# Mutating a nanobody against a molybdopterin synthase sulfur carrier subunit

The target was the molybdopterin synthase sulfur carrier subunit from Acidobacteriota.

Target sequence: MKREICIRVMFFASTADVVGKRTIEVLVPEGSKSKELFDKLIAEFPELSDKKLLFAVNQEYANGNEVLRDGDEVAIFTPVSGG

Starting nanobody (VHH), numbered sequentially along the chain: QVQLVESGGGLVQAGDSLRLSCAASGRTSSLVAMAWFRQAPGKEREFVAAITLSRGSAYYADSVRGRFTISKDNAKNTVNLRMNSLKSEDTAIYYCAAAEPSPFILLIIEDHYDYWGQGTQVTVSS

Structure prediction before any mutation:
Amino acid sequence: MKREICIRVMFFASTADVVGKRTIEVLVPEGSKSKELFDKLIAEFPELSDKKLLFAVNQEYANGNEVLRDGDEVAIFTPVSGG
Amino acid sequence: QVQLVESGGGLVQAGDSLRLSCAASGRTSSLVAMAWFRQAPGKEREFVAAITLSRGSAYYADSVRGRFTISKDNAKNTVNLRMNSLKSEDTAIYYCAAAEPSPFILLIIEDHYDYWGQGTQVTVSS
């Protein structure tokens, strides 16, 4: 029996403006990779695809290979424009 | 198959409390989340609250956070919504929804829920 896990997704700066929410909660199967979540989020909020995005899992930059666990926090934001 | 039946709606005064219940029957053991949505006259249906069925974790729309409480009663296969400090803006048909496992469930998105009740009317007079 495969359990669902709950991930808290936080949107910062212009990504929050595009989505219209700062935080959402998502259920995915136990064992899901972070890239699977990122791809699904972009599919659900296609306006995000117009932006260069950075992702973090539990306050560390993510490359998409992270195995998600129940209660993990995923942040989505844009690069700092000053640079 | 899962059937959801809401109850507890009615007419109340602003500031009152009301408790909605959603009874689930059928093949309920596979469900992973249950939620309340509402539809006010002339508006689109909106998320109110959700609860995960394994851990009992509750999530709320900003407009109801602090006033509404979602809870589950596993012994009775029911999910409840305690609504305190009701406002005229809370007037709506309240729908119970439930989700089976899938690769991706956004708790705030109605299209991600598989089963729906017929709704119960809540009217808050000022």
């Amino acid at each position: 029996m495969k359990r669902e896990i709950c991930i808290r997704v936080m949107f910062f700066a212009s990504t929050a403006d595009v989505v219209g929410k700062r935080t959402i909660e998502v259920l995915v199967p136990e064992g899901s990779k972070s890239k699977e979540l990122f791809d699904k989020l972009i599919a659900e909020f296609p306006e995000l695809s117009d932006k260069k995005l950075l992702f973090a899992v539990n306050q560390e930059y993510a490359n998409g290979n992270e195995v998600l666990r129940d209660g993990d926090e995923v942040a989505i934001f844009t690069p700092v424009s000053g640079g | 198959q899962v059937q959801l039946v809401e109850s507890g709606g009615g007419l109340v005064q602003a500031g009152d409390s009301l408790r909605l219940s959603c009874a689930a029957s059928g093949r309920t053991s596979s469900l992973v989340a249950m939620a309340w949505f509402r539809q006010a006259p002339g508006k689109e249906r909106e998320f109110v609250a959700a609860i995960t069925l394994s851990r009992g974790s509750a999530y709320y729309a900003d407009s109801v956070r602090g006033r509404f409480t979602i809870s589950k009663d596993n012994a009775k296969n029911t999910v409840n919504l305690r609504m305190n400090s009701l406002k005229s803006e809370d007037t709506a048909i309240y729908y119970c929804a439930a989700a089976e496992p899938s690769p991706f469930i956004l708790l705030i998105i109605e299209d991600h829920y598989d089963y729906w009740g017929q709704g119960t009317q809540v009217t808050v007079s000022s």

Every structure and every effect on binding described here was computed from a predicted model of the interface, and none was measured.

## 1. Phe104→Ala

With Phe104→Ala installed in CDR3, the nanobody was predicted to be a far superior binder. The phenylalanine had lain against the target's Val26, Leu37, Lys40 and Leu41, whereas alanine reached only Lys40. The lost contacts do not explain the gain, though the bulky ring may have kept the rest of the loop from seating well. This variant became the baseline.

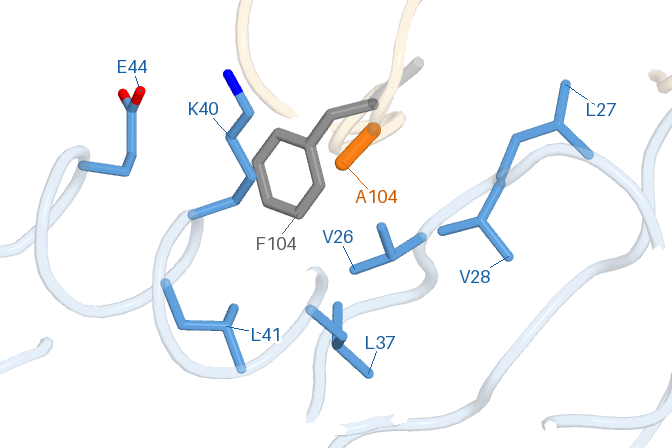
Phe104→Ala near target Val26, Leu37, Lys40 and Leu41, with the old side chain gray, the new one orange and target residues blue. Each close-up shows one of several predicted models, with close polar atoms joined by dashes; the text follows the consensus of the predictions, so the two can differ.

## 2. Ser54→Arg

The predicted outcome of Ser54→Arg, in CDR2, was essentially no change in binding. Serine had only grazed the target's Met1 and Glu4. Arginine hydrogen-bonded to the backbone of Glu4 and leaned against the target's Arg3, bringing positive charges together. Attraction and repulsion may have cancelled, and the baseline kept Ser54.

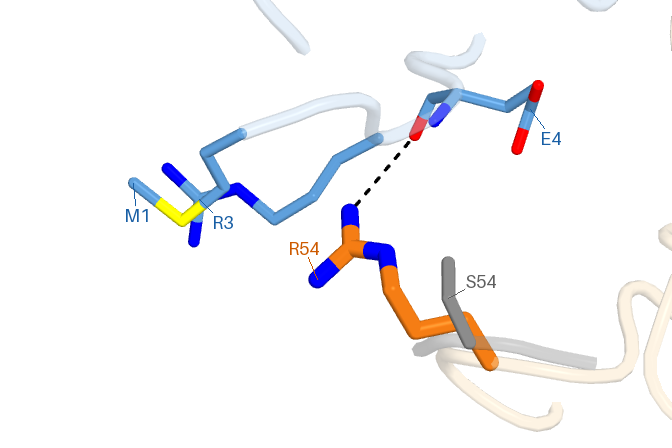
Ser54→Arg beside target Met1, Arg3 and Glu4.

## 3. Ile108→Asn

The Ile108→Asn variant probably bound about as well as the baseline, according to the model. This CDR3 isoleucine had rested on the target's Lys21 and Ile24. Asparagine stayed against Ile24 and hydrogen-bonded to the backbone of target Thr23 and Glu25.

Elsewhere, binder Ile109 shifted from target Glu44 to Lys21, binder Arg55 gained a hydrogen bond to the backbone of target Glu4, and binder Asp62 formed a salt bridge with target Arg22. Position 108 apparently did not need to be hydrophobic, but the mutation was not kept.

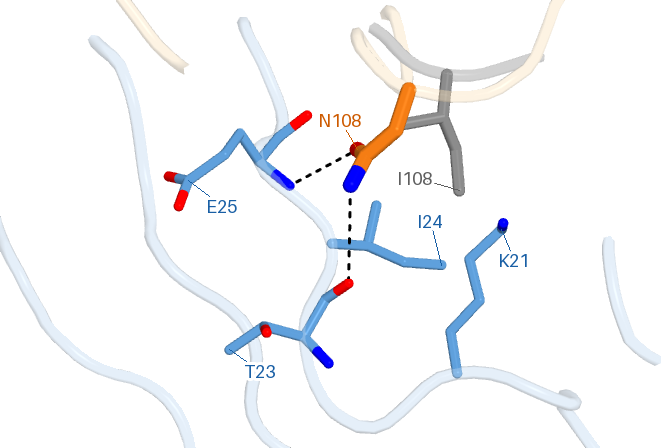
Ile108→Asn with target Lys21, Thr23, Ile24 and Glu25.

## 4. Thr52→Trp

With Thr52→Trp installed in CDR2, the nanobody was expected to be a far inferior binder. Threonine had sat against Leu27 on a target strand, and with tryptophan the complex could no longer be modelled reliably. A large indole probably could not fit where a small side chain already met the target. Thr52 stayed.

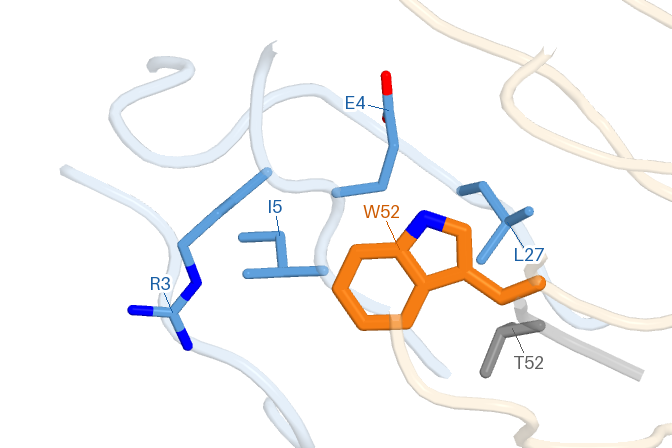
Thr52→Trp near target Arg3, Glu4, Ile5 and Leu27.

## 5. Ile105→Pro

The computed outcome of Ile105→Pro, in CDR3, was a large loss of binding. Isoleucine had touched the target's Leu27 and shared a backbone hydrogen bond with it, as paired β-strands do. The variant had no dependable binding position. Proline lacks an amide hydrogen and restricts the backbone, so it plausibly disrupted the pairing. The baseline was unchanged.

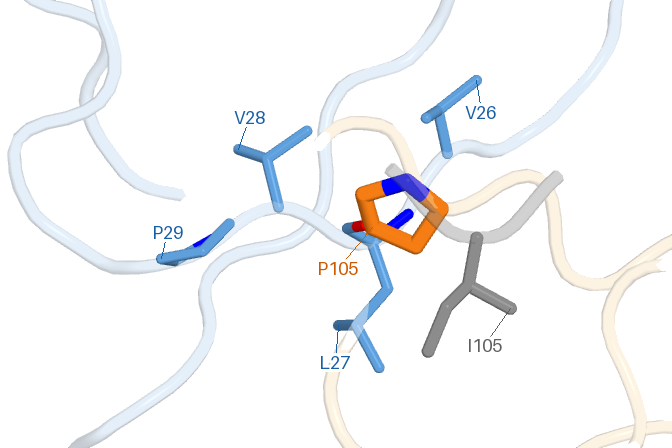
Ile105→Pro laid onto the earlier design's pose, beside target Val26, Leu27, Val28 and Pro29.

## 6. Ile105→Met

The Ile105→Met variant was predicted to bind much worse than the baseline. Methionine kept both the backbone hydrogen bond and the side-chain contact with target Leu27, so the contacts do not account for the drop. One possibility is that β-branched isoleucine held this stretch of CDR3 extended better than flexible methionine could. Ile105 was retained.

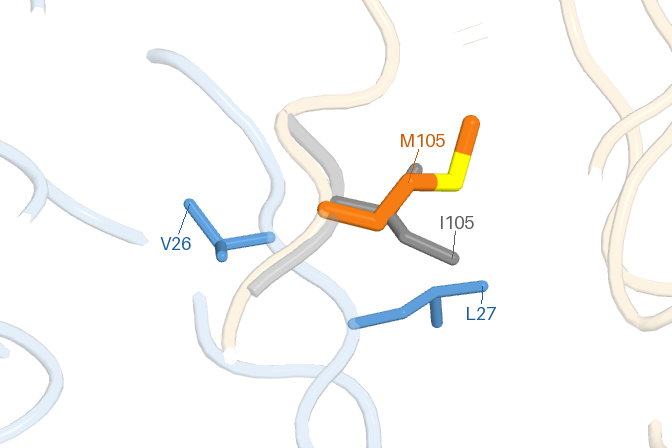
Ile105→Met next to target Val26 and Leu27.

## 7. Thr52→Ser, Ser102→Arg and Ala104→Gln

With Thr52→Ser in CDR2 and Ser102→Arg and Ala104→Gln in CDR3, the nanobody was modelled as a far weaker binder. In the baseline, Thr52 had met the target's Leu27, Ser102 had brushed Pro29 and Ala104 had rested on Lys40. The model could not place the variant with any certainty. Longer side chains may have crowded the CDR3 contact, but no single mutation could be blamed, and the set was dropped.

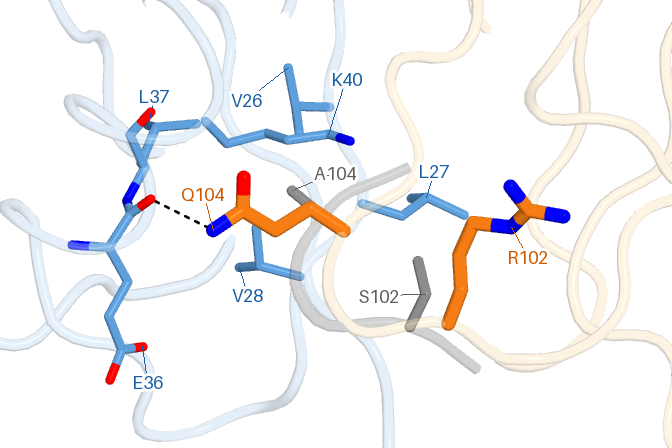
Ala104→Gln and Ser102→Arg with target Val26, Leu27, Val28, Glu36, Leu37 and Lys40.

## 8. Arg55→Asp

For Arg55→Asp, in CDR2, the predicted outcome was no appreciable change in engagement of the target. Arginine had lain against Asp70, in a target loop, and formed a salt bridge with it. Aspartate paired with the target's Lys2 instead. With both charges on offer nearby, one salt bridge seemed to substitute for the other. The baseline kept Arg55.

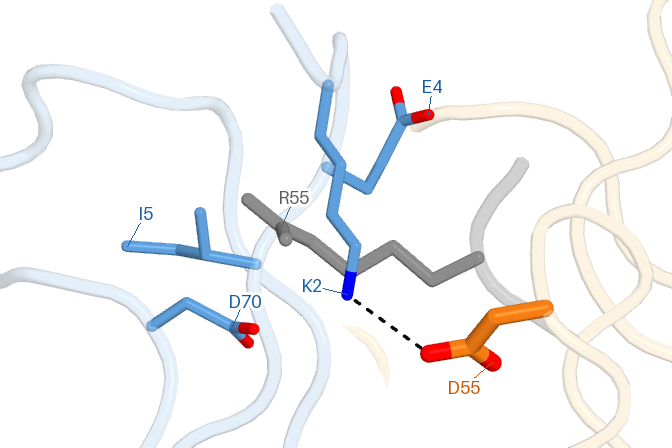
Arg55→Asp among target Lys2, Glu4, Ile5 and Asp70.

## 9. Ser102→Val

The Ser102→Val variant probably bound far worse, by the model's estimate. Serine and valine alike made only glancing contact with the target's Pro29, which leaves the loss unexplained. A small polar residue may have suited the shape of this part of CDR3 better than a branched, hydrophobic one. Ser102 remained.

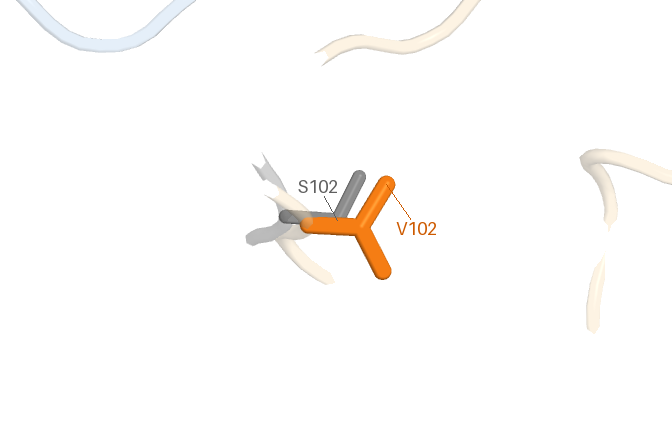
Ser102→Val, with no target residue close enough to be drawn.

## 10. Tyr59→Lys

With Tyr59→Lys installed in CDR2, the nanobody was predicted to be a much poorer binder. Tyrosine had covered Cys6 and Glu25 on the target's strands. Lysine stayed against Glu25 and formed a salt bridge with it, but lost Cys6. An exposed ion pair competes with water, and it was probably a poor trade for the ring's broad contact. The mutation was discarded.

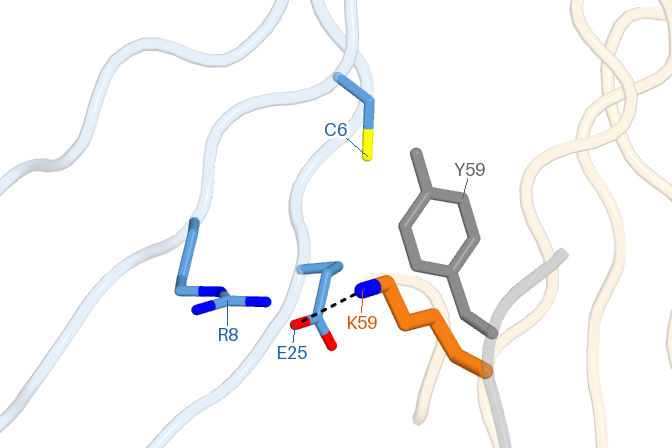
Tyr59→Lys facing target Cys6, Arg8 and Glu25.

## 11. Val32→Leu

The modelled outcome of Val32→Leu, in CDR1, was a steep loss of binding. Valine had touched the target's Glu4 and Leu27, and leucine kept only Glu4. Meanwhile, binder Ser54 gained a hydrogen bond to target Glu4, and binder Ile109 reached target Phe45. These modest shifts do not clearly explain so large a drop, although the longer side chain may have nudged the loops out of place. Val32 was kept.

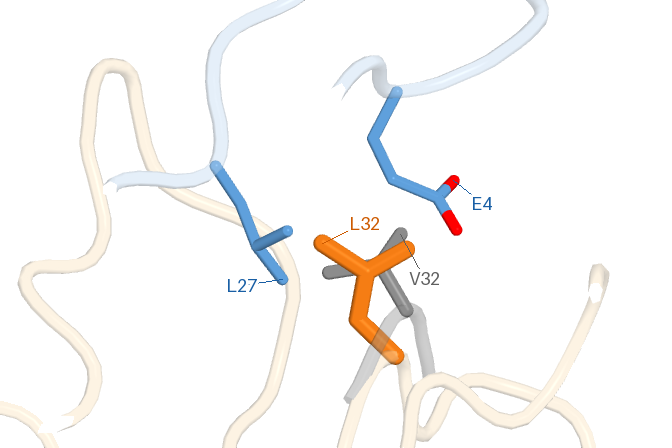
Val32→Leu beside target Glu4 and Leu27.

## 12. Leu106→Pro

The Leu106→Pro variant was expected to bind far worse than the baseline. This CDR3 leucine had nestled among the target's Ile24, Val26, Glu44 and Phe45, a largely hydrophobic patch between strand and helix. With proline, no trustworthy complex emerged. The mutation probably both emptied that patch and distorted the backbone between the strand-pairing residues 105 and 107. The baseline stood.

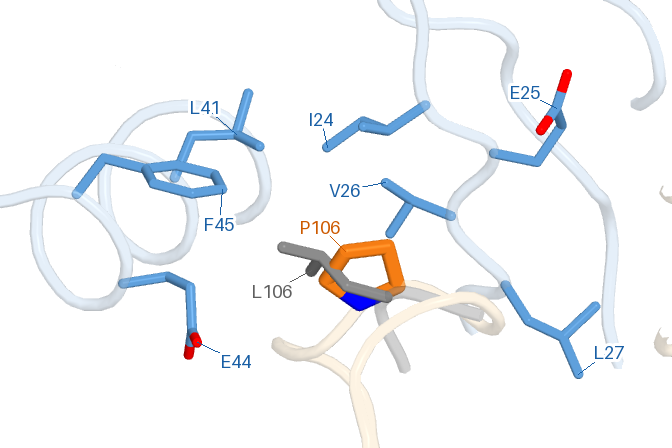
Leu106→Pro laid onto the earlier design's pose, near target Ile24, Val26, Leu41, Glu44 and Phe45.

## 13. Pro101→Asp

With Pro101→Asp installed in CDR3, the nanobody was computed to be a far inferior binder. Proline had only skimmed the target's Glu4, and aspartate put a negative charge close to that acidic side chain. Repulsion, a loss of loop rigidity or both could have been responsible. A new contact between binder Leu106 and target Lys40 did not compensate, and Pro101 stayed.

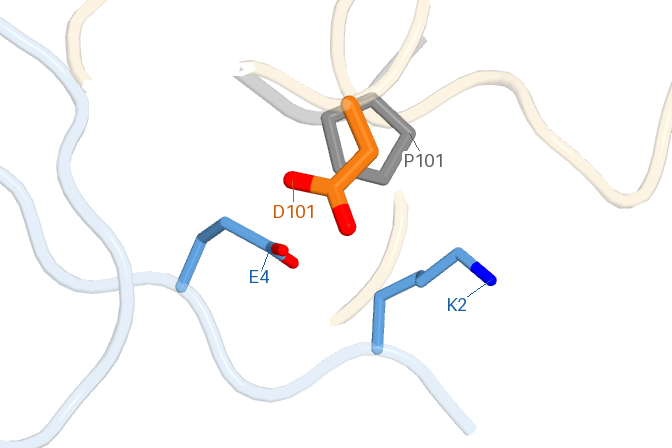
Pro101→Asp near target Lys2 and Glu4.

## 14. Val32→Ala, Thr52→Tyr and Leu107→Ile

The predicted outcome of combining Val32→Ala (CDR1), Thr52→Tyr (CDR2) and Leu107→Ile (CDR3) was a large loss. Val32 had contacted the target's Glu4 and Leu27, Thr52 had met Leu27, and Leu107 had lain along Glu25, hydrogen-bonded backbone to backbone. The variant's position on the target was too uncertain to interpret. Tyrosine at 52 recalled the bulky tryptophan tried there, but its effect could not be separated from the others. None was kept.

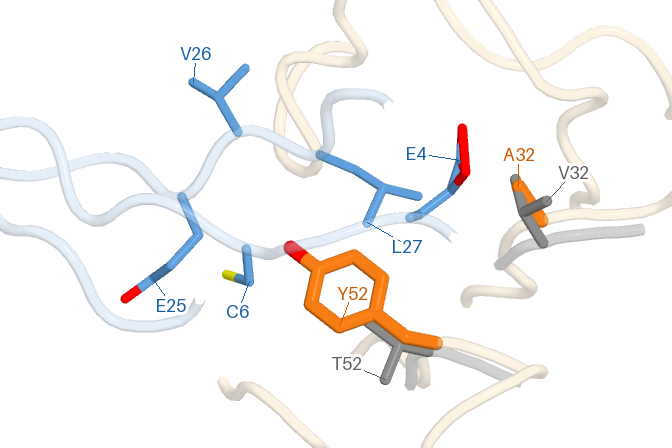
Thr52→Tyr and Val32→Ala with target Glu4, Cys6, Glu25, Val26 and Leu27.

## 15. Pro103→Asp

The Pro103→Asp variant probably bound better than the baseline, according to the prediction. This CDR3 proline had simply rested against Lys40 on the target's helix, whereas aspartate formed a salt bridge with it. The gain likely came from that pairing: here the new carboxylate faced a positive charge, while at position 101 it had faced a negative one. This variant, carrying Ala104 and Asp103, became the baseline.

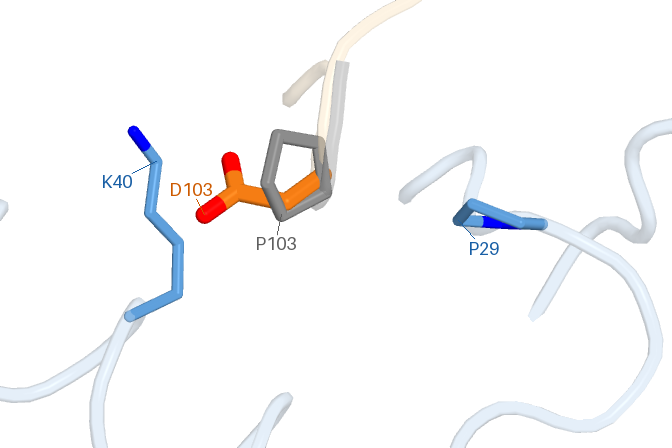
Pro103→Asp beside target Pro29 and Lys40.

## 16. Tyr59→Lys

With Tyr59→Lys installed on the new baseline, the nanobody was predicted to be an inferior binder, though by a smaller margin than before. Lysine again formed a salt bridge with target Glu25 and gave up the contact with Cys6. Seeing the same trade in both backgrounds strengthened the inference that the ring's coverage mattered more than the charge. Tyr59 was retained.

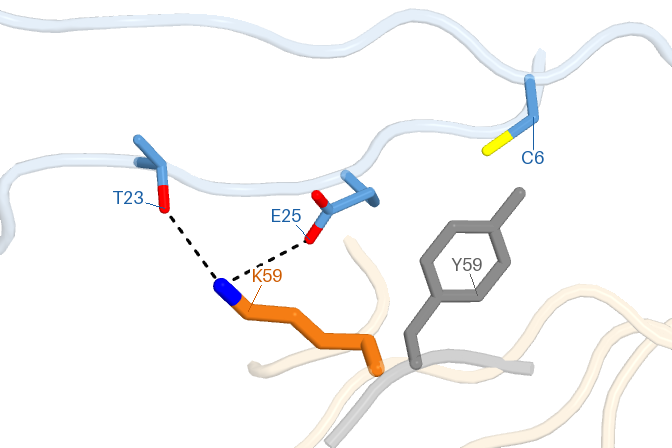
Tyr59→Lys near target Cys6, Thr23 and Glu25.

## 17. Thr52→Ser, Ile108→Ser and Asp111→Asn

The computed outcome of Thr52→Ser in CDR2, together with Ile108→Ser and Asp111→Asn in CDR3, was an improvement in binding. Ser52 only grazed the target's Leu27, and Ser108 only grazed Lys21 and Ile24, where the larger originals had sat more firmly. Neither residue at 111 held a lasting target contact. Binder Ile109 gained contact with target Lys21, while binder Ile105 lost its side-chain contact with target Leu27.

The contacts offer no clear reason for the gain, and no one mutation could be credited. The result did show that Ser52 could be accommodated, which pointed suspicion in variant 7 toward the CDR3 mutations. All three entered the baseline.

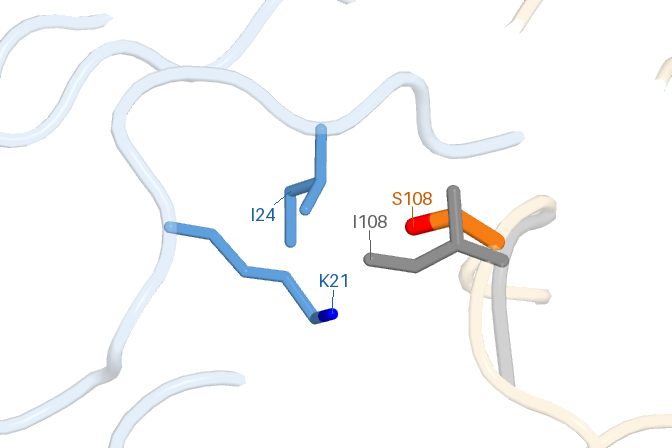
Ile108→Ser next to target Lys21 and Ile24.

## 18. Asp103→Tyr

The Asp103→Tyr variant was modelled as binding worse than the baseline. Tyrosine spread from CDR3 across the target's Val28, Pro29, Ser32, Glu36 and Lys40 and hydrogen-bonded to the backbone of Leu37, but it forfeited the salt bridge with Lys40. At this position, matching the charge appeared to be worth more than covering extra surface. Asp103 stayed.

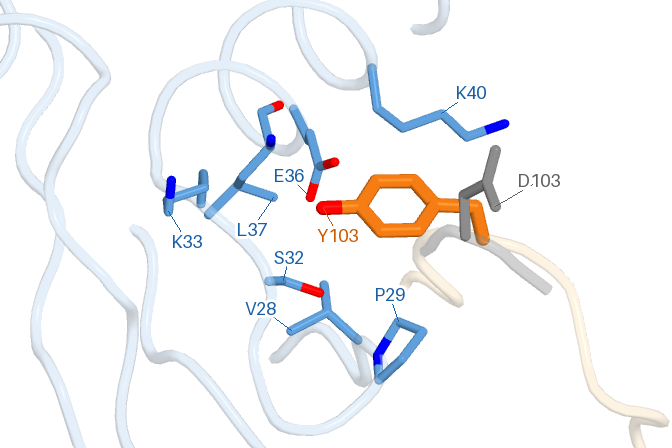
Asp103→Tyr among target Val28, Pro29, Ser32, Glu36, Leu37 and Lys40.

## The resulting design

The best design overall was variant 17, carrying Thr52→Ser, Pro103→Asp, Phe104→Ala, Ile108→Ser and Asp111→Asn. It was predicted to bind far better than the starting nanobody, and its interface was modelled with confidence.

Final sequence: QVQLVESGGGLVQAGDSLRLSCAASGRTSSLVAMAWFRQAPGKEREFVAAISLSRGSAYYADSVRGRFTISKDNAKNTVNLRMNSLKSEDTAIYYCAAAEPSDAILLSIENHYDYWGQGTQVTVSS

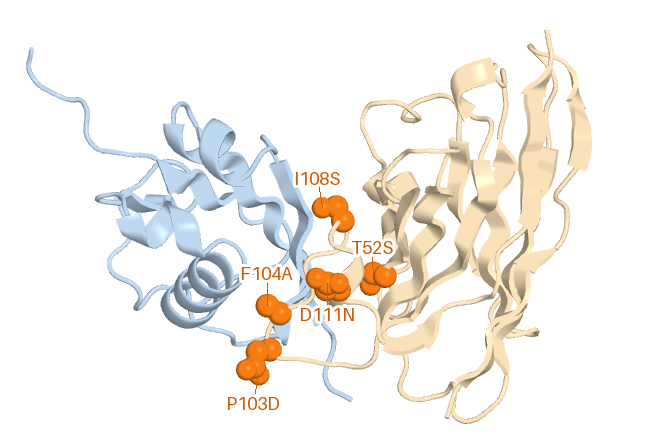
The whole final complex, with the target pale blue, the binder pale orange and the side chains that differ from the start shown as orange spheres.

## What this target wants from a binder

The predictions favored a CDR3 that pairs with the target's strand, with the backbones of binder Ile105 and Leu107 hydrogen-bonded to target Leu27 and Glu25. Between them, hydrophobic Leu106 occupied the patch formed by target Ile24, Val26, Glu44 and Phe45. Facing target Lys40, the model preferred an acidic residue at binder position 103 and a small one at 104. Binder His112 added a hydrogen bond to target Glu44, and Ile109 rested on Lys21, though neither was mutated.

Outside CDR3, the predictions favored an aromatic ring at 59 over target Cys6 and Glu25, valine at 32 beside Glu4, and a small residue at 52 near Leu27. Binder positions 54, 55 and 108 tolerated quite different chemistry.

The predictions argued against proline at 105 or 106, methionine at 105, large rings at 52 or 104, leucine at 32 and lysine at 59. They also favored leaving Pro101 and Ser102 alone, despite their slight contact with the target, and keeping the charge at 103 even when a larger side chain could touch more surface.